# Mutating a minibinder against an MPN domain-containing protein

Target, an MPN domain-containing protein from Gammaproteobacteria: MYQPTYGQGKLVELNEAPGEYYQLSHPVTADELMDIALEMANDRLKRGEALTSPMACRRSLTTLMRDLEREVFGVLFLDNHHRLIKFEVLFYGTIDSAAVYPREVVKRALTWNASAVILAHNHPSGVNEASQADRKITQRLVEALQLIDVRVLDHFIVGESITSFLERGWL

Starting binder: ESPTQILIEIMKDLLDEGDPRSPQVRPILRRIVQELMERSEFSEEDREELESLFDPQQLQIIRELIEEQ

Predicted complex (target, then binder):
């Protein structure tokens, strides 16, 4: 039995190793291969597994965010079992002008009935260190989301590699 | 901006722009009212501001949500 495919059927999962090995049914362009990878990264976030494993979440976020040309700020909204409800990119901007409005994040958490969130943003420069602004907005979001009993589980900075606020002790 | 003010502003946005009776919006409004009622920082000045910010139909909806608690 084959598994669900990506890329409109161009990528086929091998029956003997489900979820581990895939082969192309047809030649694809480089752009098509990148689109397949993005589709897989989104699918892994949406599979309903608990997002308490840093390794799985890191890989998908890196795939989705590292190569974006501009800075974006996204939020993974999680249920009370830490499974993904929704990933949204909420803010766009340069590093100096990333205007993250805690009120909007609270509103979206209420809209999705989230119990927890994971924060993520990329640095197009490749720098994976958190700026002072990154630390300040993270603390403001922790305080704002506490109003509605929503826990910030982590904040990832996606640069050349990925940095976790939780692992660095910044949360 | 105080925690109470954040919740009041979200409630105003939802009442102005949404359908407060819809199954998507009403539970959010109920949750906000619950949080406002539980916060000890909700002052008489905040109550007077709330009455000036919302029209009579919106105030009636808020009152109904308070009574549901």
């Amino acid at each position: 039995m084959y598994q669900p495919t990506y890329g409109q059927g161009k990528l086929v999962e091998l029956n003997e190793a489900p979820g581990e090995y895939y082969q192309l049914s047809h030649p694809v362009t480089a752009d098509e291969l990148m689109d397949i990878a993005l589709e897989m990264a989104n699918d892994r976030l949406k599979r309903g597994e608990a997002l308490t494993s840093p390794m799985a979440c890191r890989r998908s976020l890196t795939t989705l965010m590292r190569d974006l040309e501009r800075e974006v700020f996204g939020v993974l909204f999680l249920d009370n079992h830490h499974r993904l409800i929704k990933f949204e990119v909420l803010f766009y901007g340069t590093i100096d002008s990333a205007a993250v409005y805690p009120r909007e994040v609270v509103k979206r958490a209420l809209t999705w009935n989230a119990s927890a969130v994971i924060l993520a943003h990329n640095h197009p420069s490749g720098v994976n260190e958190a700026s002072q602004a990154d630390r300040k907005i993270t603390q403001r979001l922790v305080e704002a989301l506490q109003l509605i009993d929503v826990r910030v589980l982590d904040h990832f900075i996606v640069g050349e590699s990925i940095t976790s606020f939780l692992e660095r002790g910044w949360l | 901006e105080s925690p109470t003010q954040i919740l009041i502003e979200i409630m105003k946005d939802l009442l102005d722009e949404g359908d407060p009776r819809s199954p998507q919006v009403r539970p959010i409004l109920r949750r906000i009212v619950q949080e406002l009622m539980e916060r000890s920082e909700f002052s008489e000045e905040d109550r007077e501001e709330l009455e000036s910010l919302f029209d009579p139909q919106q105030l009636q909806i808020i009152r109904e949500l308070i009574e549901e608690q």

All structures and binding effects described here come from computer prediction, not from laboratory measurement.

## Design 1: R31W

True or false: relative to the starting binder, R31W is predicted to favor binding?

Result: False; it is predicted to disfavor binding. Binder position 31 lies in helix 2, where the mutation swaps a flexible positive side chain for a bulky aromatic one. Neither version settles into a reliable placement on the target, so contacts cannot explain the decline. The starting binder remains the current lead.

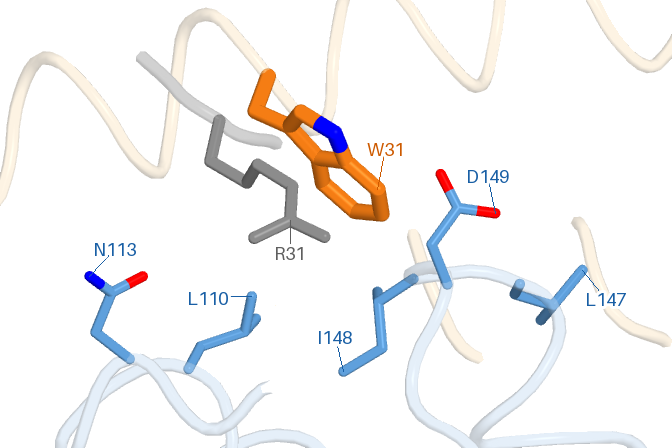
R31W near target Leu110, Asn113 and Ile148, with the old side chain gray, the new one orange and target residues blue. In every panel, a dashed line is a polar contact in that particular model; the text follows the consensus of the predictions, so the two can differ.

## Design 2: P27R

Does P27R leave the target bound more firmly in the model than the current lead does?

Result: Yes, more firmly, by prediction. The binder now docks in a credible position, although its Arg27 makes no consistent contact with the target. Proline lacks the backbone NH that helices use for hydrogen bonding, so replacing it may steady helix 2. This design becomes the current lead.

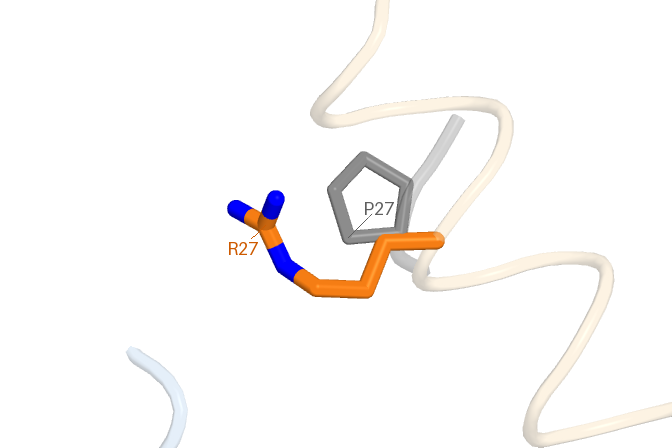
P27R, with no target residue close enough to be drawn.

## Design 3: D13N and E35R

Does combining D13N and E35R raise, lower or preserve predicted binding?

Result: It lowers predicted binding. In the current lead, Asp13 of helix 1 forms salt bridges with target Arg103 and Lys107, despite the negative Glu104 nearby. Binder Glu35, in helix 2, sits near the like charge of target Asp149. The variant has no dependable placement. Neutralizing Asp13 could be costly, but the two mutations cannot be judged separately here.

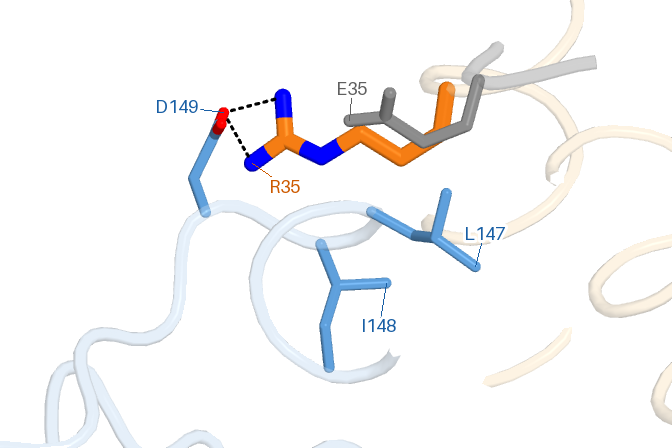
E35R near target Leu147, Ile148 and Asp149.

## Design 4: L7Q and R31K

In which direction, if any, do L7Q and R31K move predicted binding?

Result: Downward; predicted binding deteriorates sharply. Binder Leu7, in helix 1, grazes target Leu147 and Ile148, while binder Arg31 rests against Ile148 and hydrogen-bonds to its backbone. Glutamine adds polarity, and lysine keeps the charge but lacks arginine's broad hydrogen-bonding head. The docking becomes uncertain, and this pair alone cannot show which mutation is responsible.

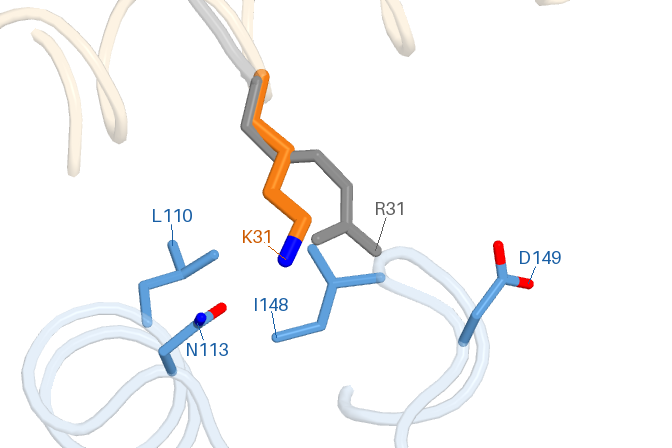
R31K, laid onto the earlier design's pose, near target Leu110, Asn113, Ile148 and Asp149.

## Design 5: I10L

True or false: relative to the current lead, I10L is expected to favor binding?

Result: False; it is expected to disfavor binding. Binder Ile10, in helix 1, nestles against target Val106 and the side chains of Arg103 and Lys107. Leucine is the same size but branches farther from the backbone, and with it the model finds no convincing arrangement. Shape appears to matter here as well as hydrophobicity.

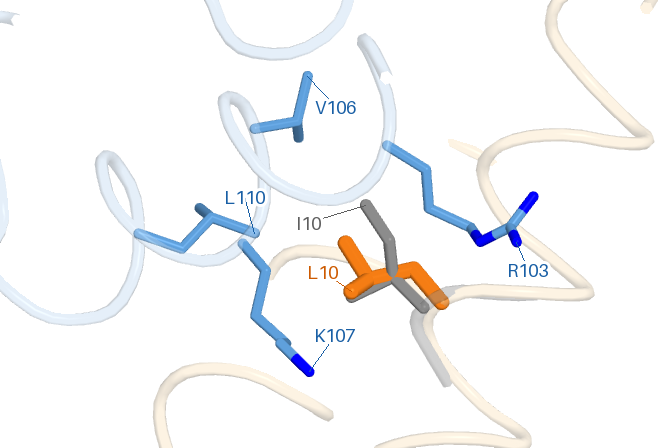
I10L beside target Arg103, Val106, Lys107 and Leu110.

## Design 6: I10Y

Is the target predicted to be held more firmly with I10Y?

Result: No, far less firmly, in the model. Tyrosine puts a rigid ring and a hydroxyl where binder Ile10 meets target Arg103, Val106 and Lys107, and no reliable complex emerges. The ring probably needs more room than this stretch of target helix allows.

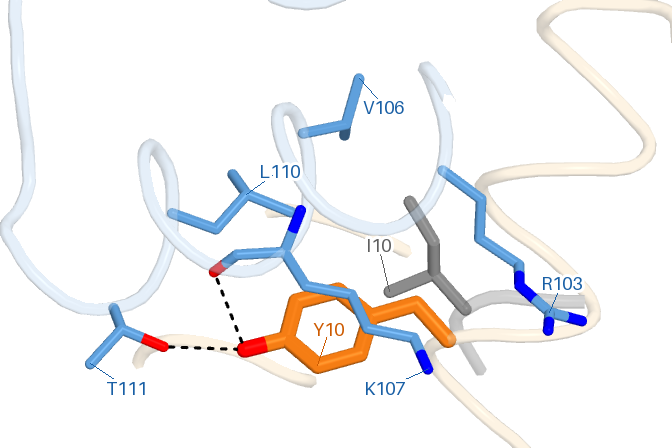
I10Y beside target Arg103, Val106, Lys107, Leu110 and Thr111.

## Design 7: I10W

Does I10W raise, lower or preserve computed binding?

Result: It greatly lowers computed binding. With the still larger tryptophan in place of the isoleucine that touches target Arg103, Val106 and Lys107, the binder's placement is again doubtful. Both aromatics fare worse than leucine, suggesting a tight space at binder position 10.

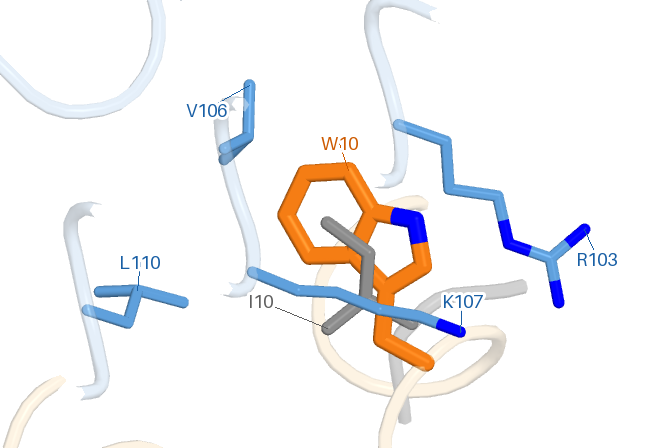
I10W beside target Arg103, Val106, Lys107 and Leu110.

## Design 8: D13W

For the D13W variant, which way does predicted binding move, if at all?

Result: Downward; predicted binding deteriorates. Tryptophan cannot make the salt bridges that binder Asp13 forms with target Arg103 and Lys107, and the model loses confidence in the docking. As in design 3, a decline accompanies loss of this negative charge, though added bulk may contribute.

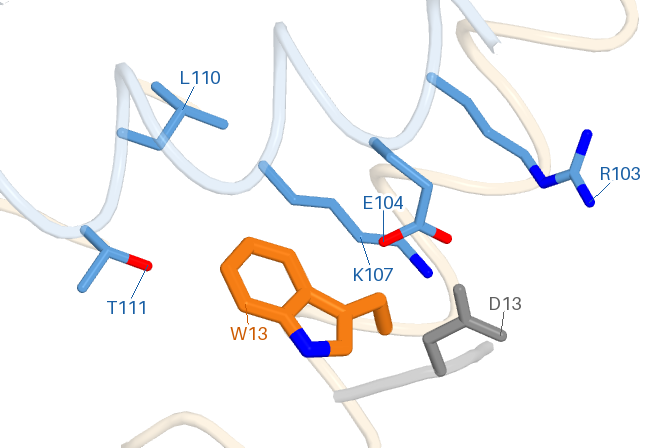
D13W near target Arg103, Glu104 and Lys107.

## Design 9: L7Q

True or false: L7Q on its own is predicted to favor binding?

Result: False; it is predicted to disfavor binding strongly. Binder Leu7 only brushes target Leu147 and Ile148, yet glutamine leaves the complex poorly defined. So light a contact hardly explains the loss; the leucine may also support the binder's own fold. L7Q alone could account for design 4, leaving the effect of R31K unknown.

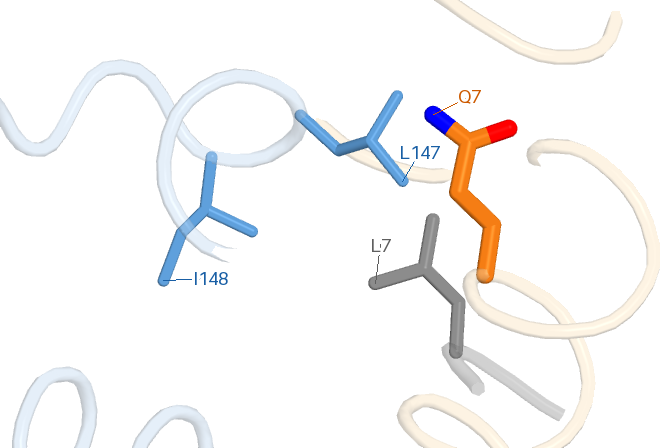
L7Q near target Leu147 and Ile148.

## Design 10: E35V

Does E35V leave the target bound more firmly in the model?

Result: Yes, it is predicted to be bound much more firmly. Binder Glu35 lies near the negative target Asp149, whereas the neutral Val35 lightly touches target Leu147. Elsewhere, binder Arg27 comes to rest against target Asn113, and binder Ile6 loses contact with Leu147. The new contacts are modest, so the gain may come from removing a repelled charge beside a hydrophobic patch. This design becomes the current lead.

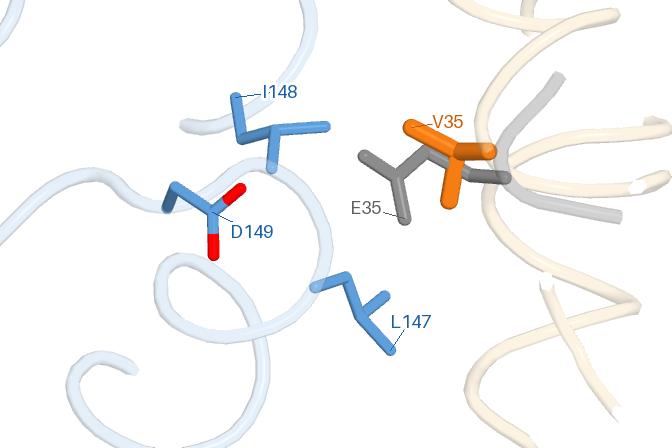
E35V near target Leu147, Ile148 and Asp149.

## Design 11: I6F

Does I6F raise, lower or preserve modelled binding?

Result: It raises modelled binding. Binder Ile6, in helix 1, leans only on target Arg103. Phe6 keeps that contact and also reaches Pro102, Val106, Ala144 and Leu147. Its ring appears to fill a largely nonpolar hollow between two target helices. I6F joins the current lead.

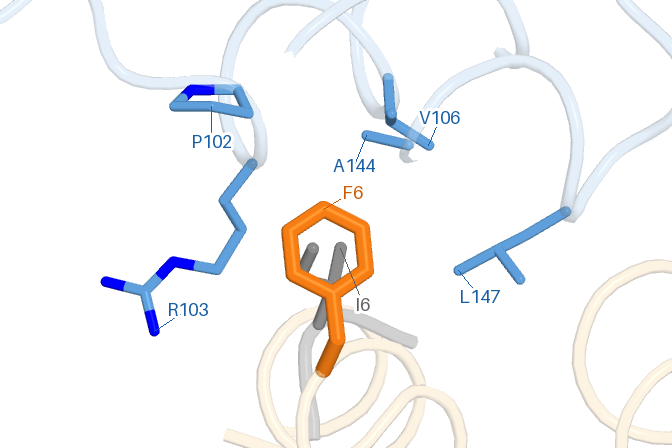
I6F among target Pro102, Arg103, Val106, Ala144 and Leu147.

## Design 12: I10V and V35A

In which direction, if any, do I10V and V35A shift predicted binding?

Result: Upward; predicted binding improves. Binder Val10 keeps isoleucine's contacts with target Arg103 and Val106 but gives up Lys107. Binder Ala35 skims target Leu147 as valine does, and binder Leu7 now presses against Leu147. Smaller side chains may let the helices seat more snugly, though neither mutation can be credited alone. Both are carried forward.

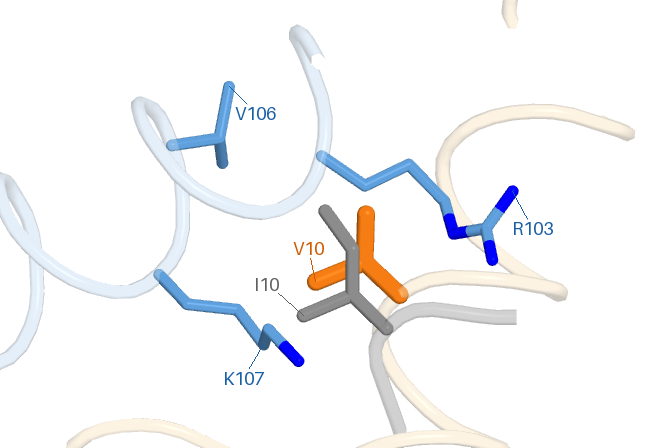
I10V beside target Arg103, Val106 and Lys107.

## Design 13: E9Q and Q57E

True or false: together, E9Q and Q57E are expected to favor binding?

Result: False; expected binding is essentially unaffected. Binder position 9, in helix 1, lies against target Arg103 as either glutamate or glutamine. Position 57, in binder helix 4, makes no lasting target contact in either form. Binder Gln24 loses its hydrogen bond to the backbone of target Thr111, without evident cost. Neither mutation is kept.

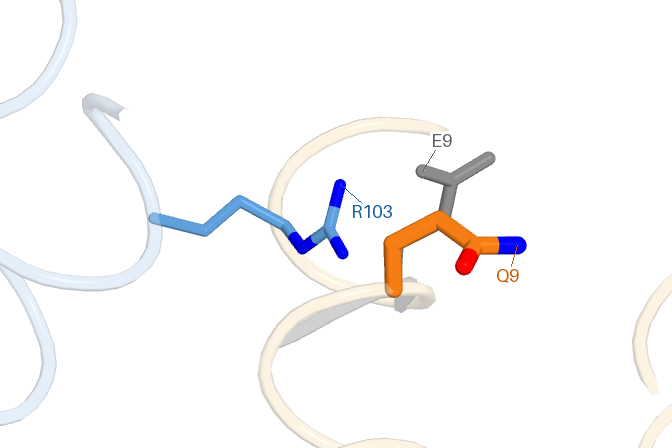
E9Q beside target Arg103.

## Design 14: E9Q

Does E9Q alone leave the target bound more firmly in the model?

Result: No, about as firmly, by prediction. Binder Glu9 touches target Arg103 without forming a salt bridge, and the similarly shaped Gln9 does the same. The charge at this position seems dispensable. The current lead stands.

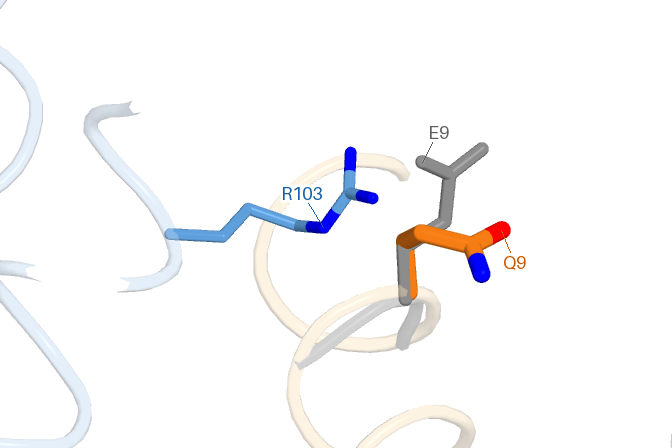
E9Q beside target Arg103.

## Design 15: A35Y

Does A35Y raise, lower or preserve predicted binding?

Result: It lowers predicted binding. In place of alanine's light touch on target Leu147, binder Tyr35 lies against Ile148 and hydrogen-bonds to its backbone. Binder Arg31 meanwhile loses its own hydrogen bond to that backbone. The large ring seems to displace a useful neighbor, so its new contacts bring no net benefit. Ala35 stays.

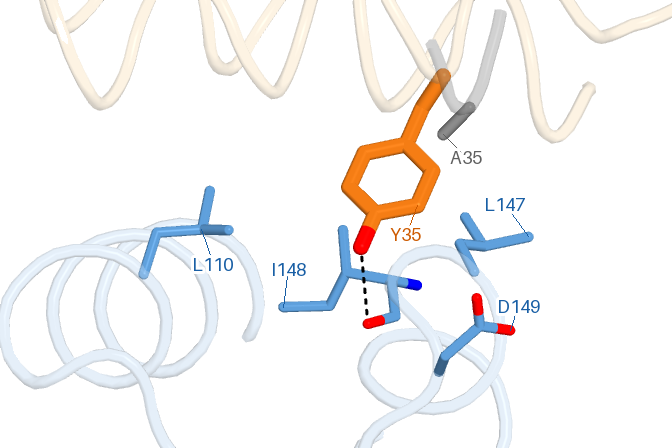
A35Y near target Leu110, Leu147, Ile148 and Asp149.

## Design 16: E9M and D13R

For the variant with E9M and D13R, which way does computed binding move, if at all?

Result: Downward; computed binding deteriorates sharply. Binder Met9 retains the contact with target Arg103. Binder Arg13 trades aspartate's salt bridges to Arg103 and Lys107 for one to Glu104, and puts a positive charge near Lys107. A new salt bridge from binder Glu1 to Arg103 does not compensate. The charge reversal is the likelier cause, given designs 3 and 8, but it is not tested alone.

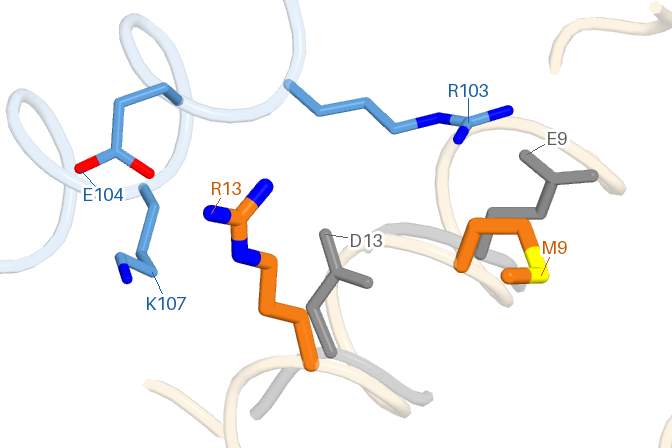
D13R and E9M near target Arg103, Glu104 and Lys107.

## Design 17: E38K

True or false: relative to the current lead, E38K is predicted to favor binding?

Result: False; predicted binding is about the same. Binder Glu38, in helix 2, sits near the like charge of target Asp149, and Lys38 forms a salt bridge with it. The contacts do not explain why this brings no gain; water may screen the pair. The mutation is not kept.

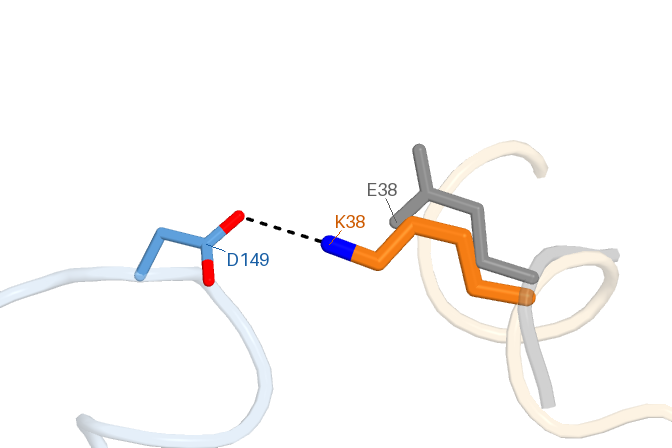
E38K beside target Asp149.

## Design 18: F6Y and L14D

Do F6Y and L14D leave the target bound more firmly in the model?

Result: No, it is predicted to be bound far less firmly. Binder Tyr6 hydrogen-bonds to the backbone of target Arg103 and still touches Arg103 and Leu147, but loses Pro102, Val106 and Ala144. Binder Leu14, in helix 1, lies along target Lys107, whereas Asp14 merely grazes Leu110.

Binder Arg31 gains a hydrogen bond to the backbone of target Ala114, but binder Leu7 parts from Leu147, and binder Gln24 and Ile28 part from Thr111. Both mutations add polarity to a hydrophobic face, and either could be responsible. Neither is kept.

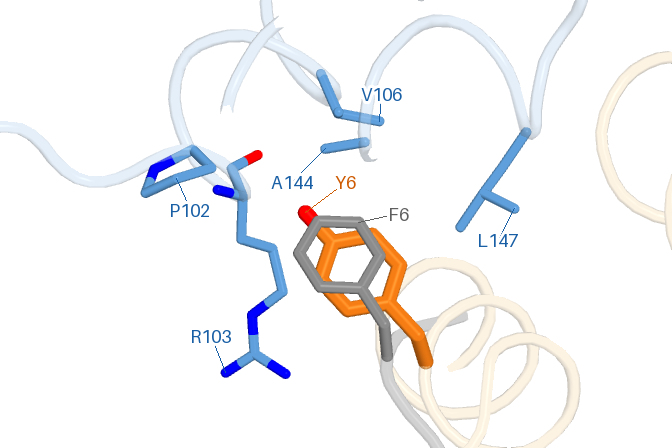
F6Y among target Pro102, Arg103, Val106, Ala144 and Leu147.

## The best design

Design 12 is the best overall, carrying I6F, I10V, P27R and E35A, the last reached by way of valine. It is predicted to bind far better than the starting binder, with a confidently modelled interface.

Final sequence: ESPTQFLIEVMKDLLDEGDPRSPQVRRILRRIVQALMERSEFSEEDREELESLFDPQQLQIIRELIEEQ

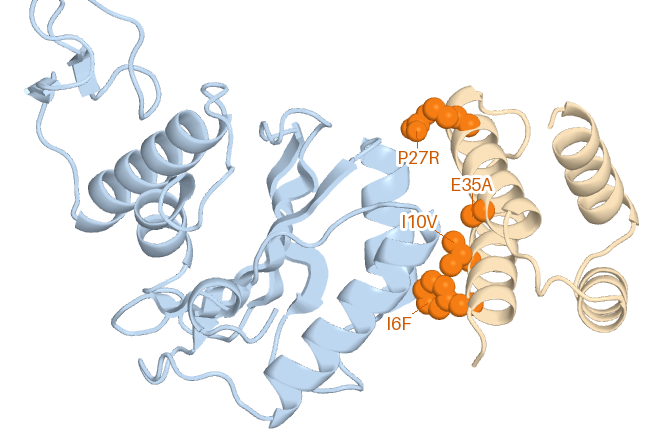
The final complex, with the target pale blue, the binder pale orange and the side chains that differ from the start as orange spheres.

## What this target wants from a binder

The predictions favor a hydrophobic face on binder helix 1. Phe6 fills the hollow around target Pro102, Val106, Ala144 and Leu147, while Pro3 and Leu7 cover Leu147. Position 10 suits a compact residue branched near the backbone, valine or isoleucine. Alongside Leu14, the acidic Asp13 pairs with target Arg103 and Lys107, and Glu17 also pairs with Lys107.

On binder helix 2, the predictions favor arginine over proline at position 27 and a small nonpolar residue at 35. Ile28 and Ile32 cover target Leu110. Gln24 and Arg27 hydrogen-bond to the target backbone around Leu110 and Thr111, and Arg31 bonds to target Asn113 and the Ile148 backbone.

The predictions argue against leucine or aromatics at binder position 10, glutamine at 7, tryptophan at 31, glutamate or tyrosine at 35, losing the negative charge at 13, and adding polarity at 6 and 14 together. Removing the charge at 9 or reversing it at 38 makes little predicted difference.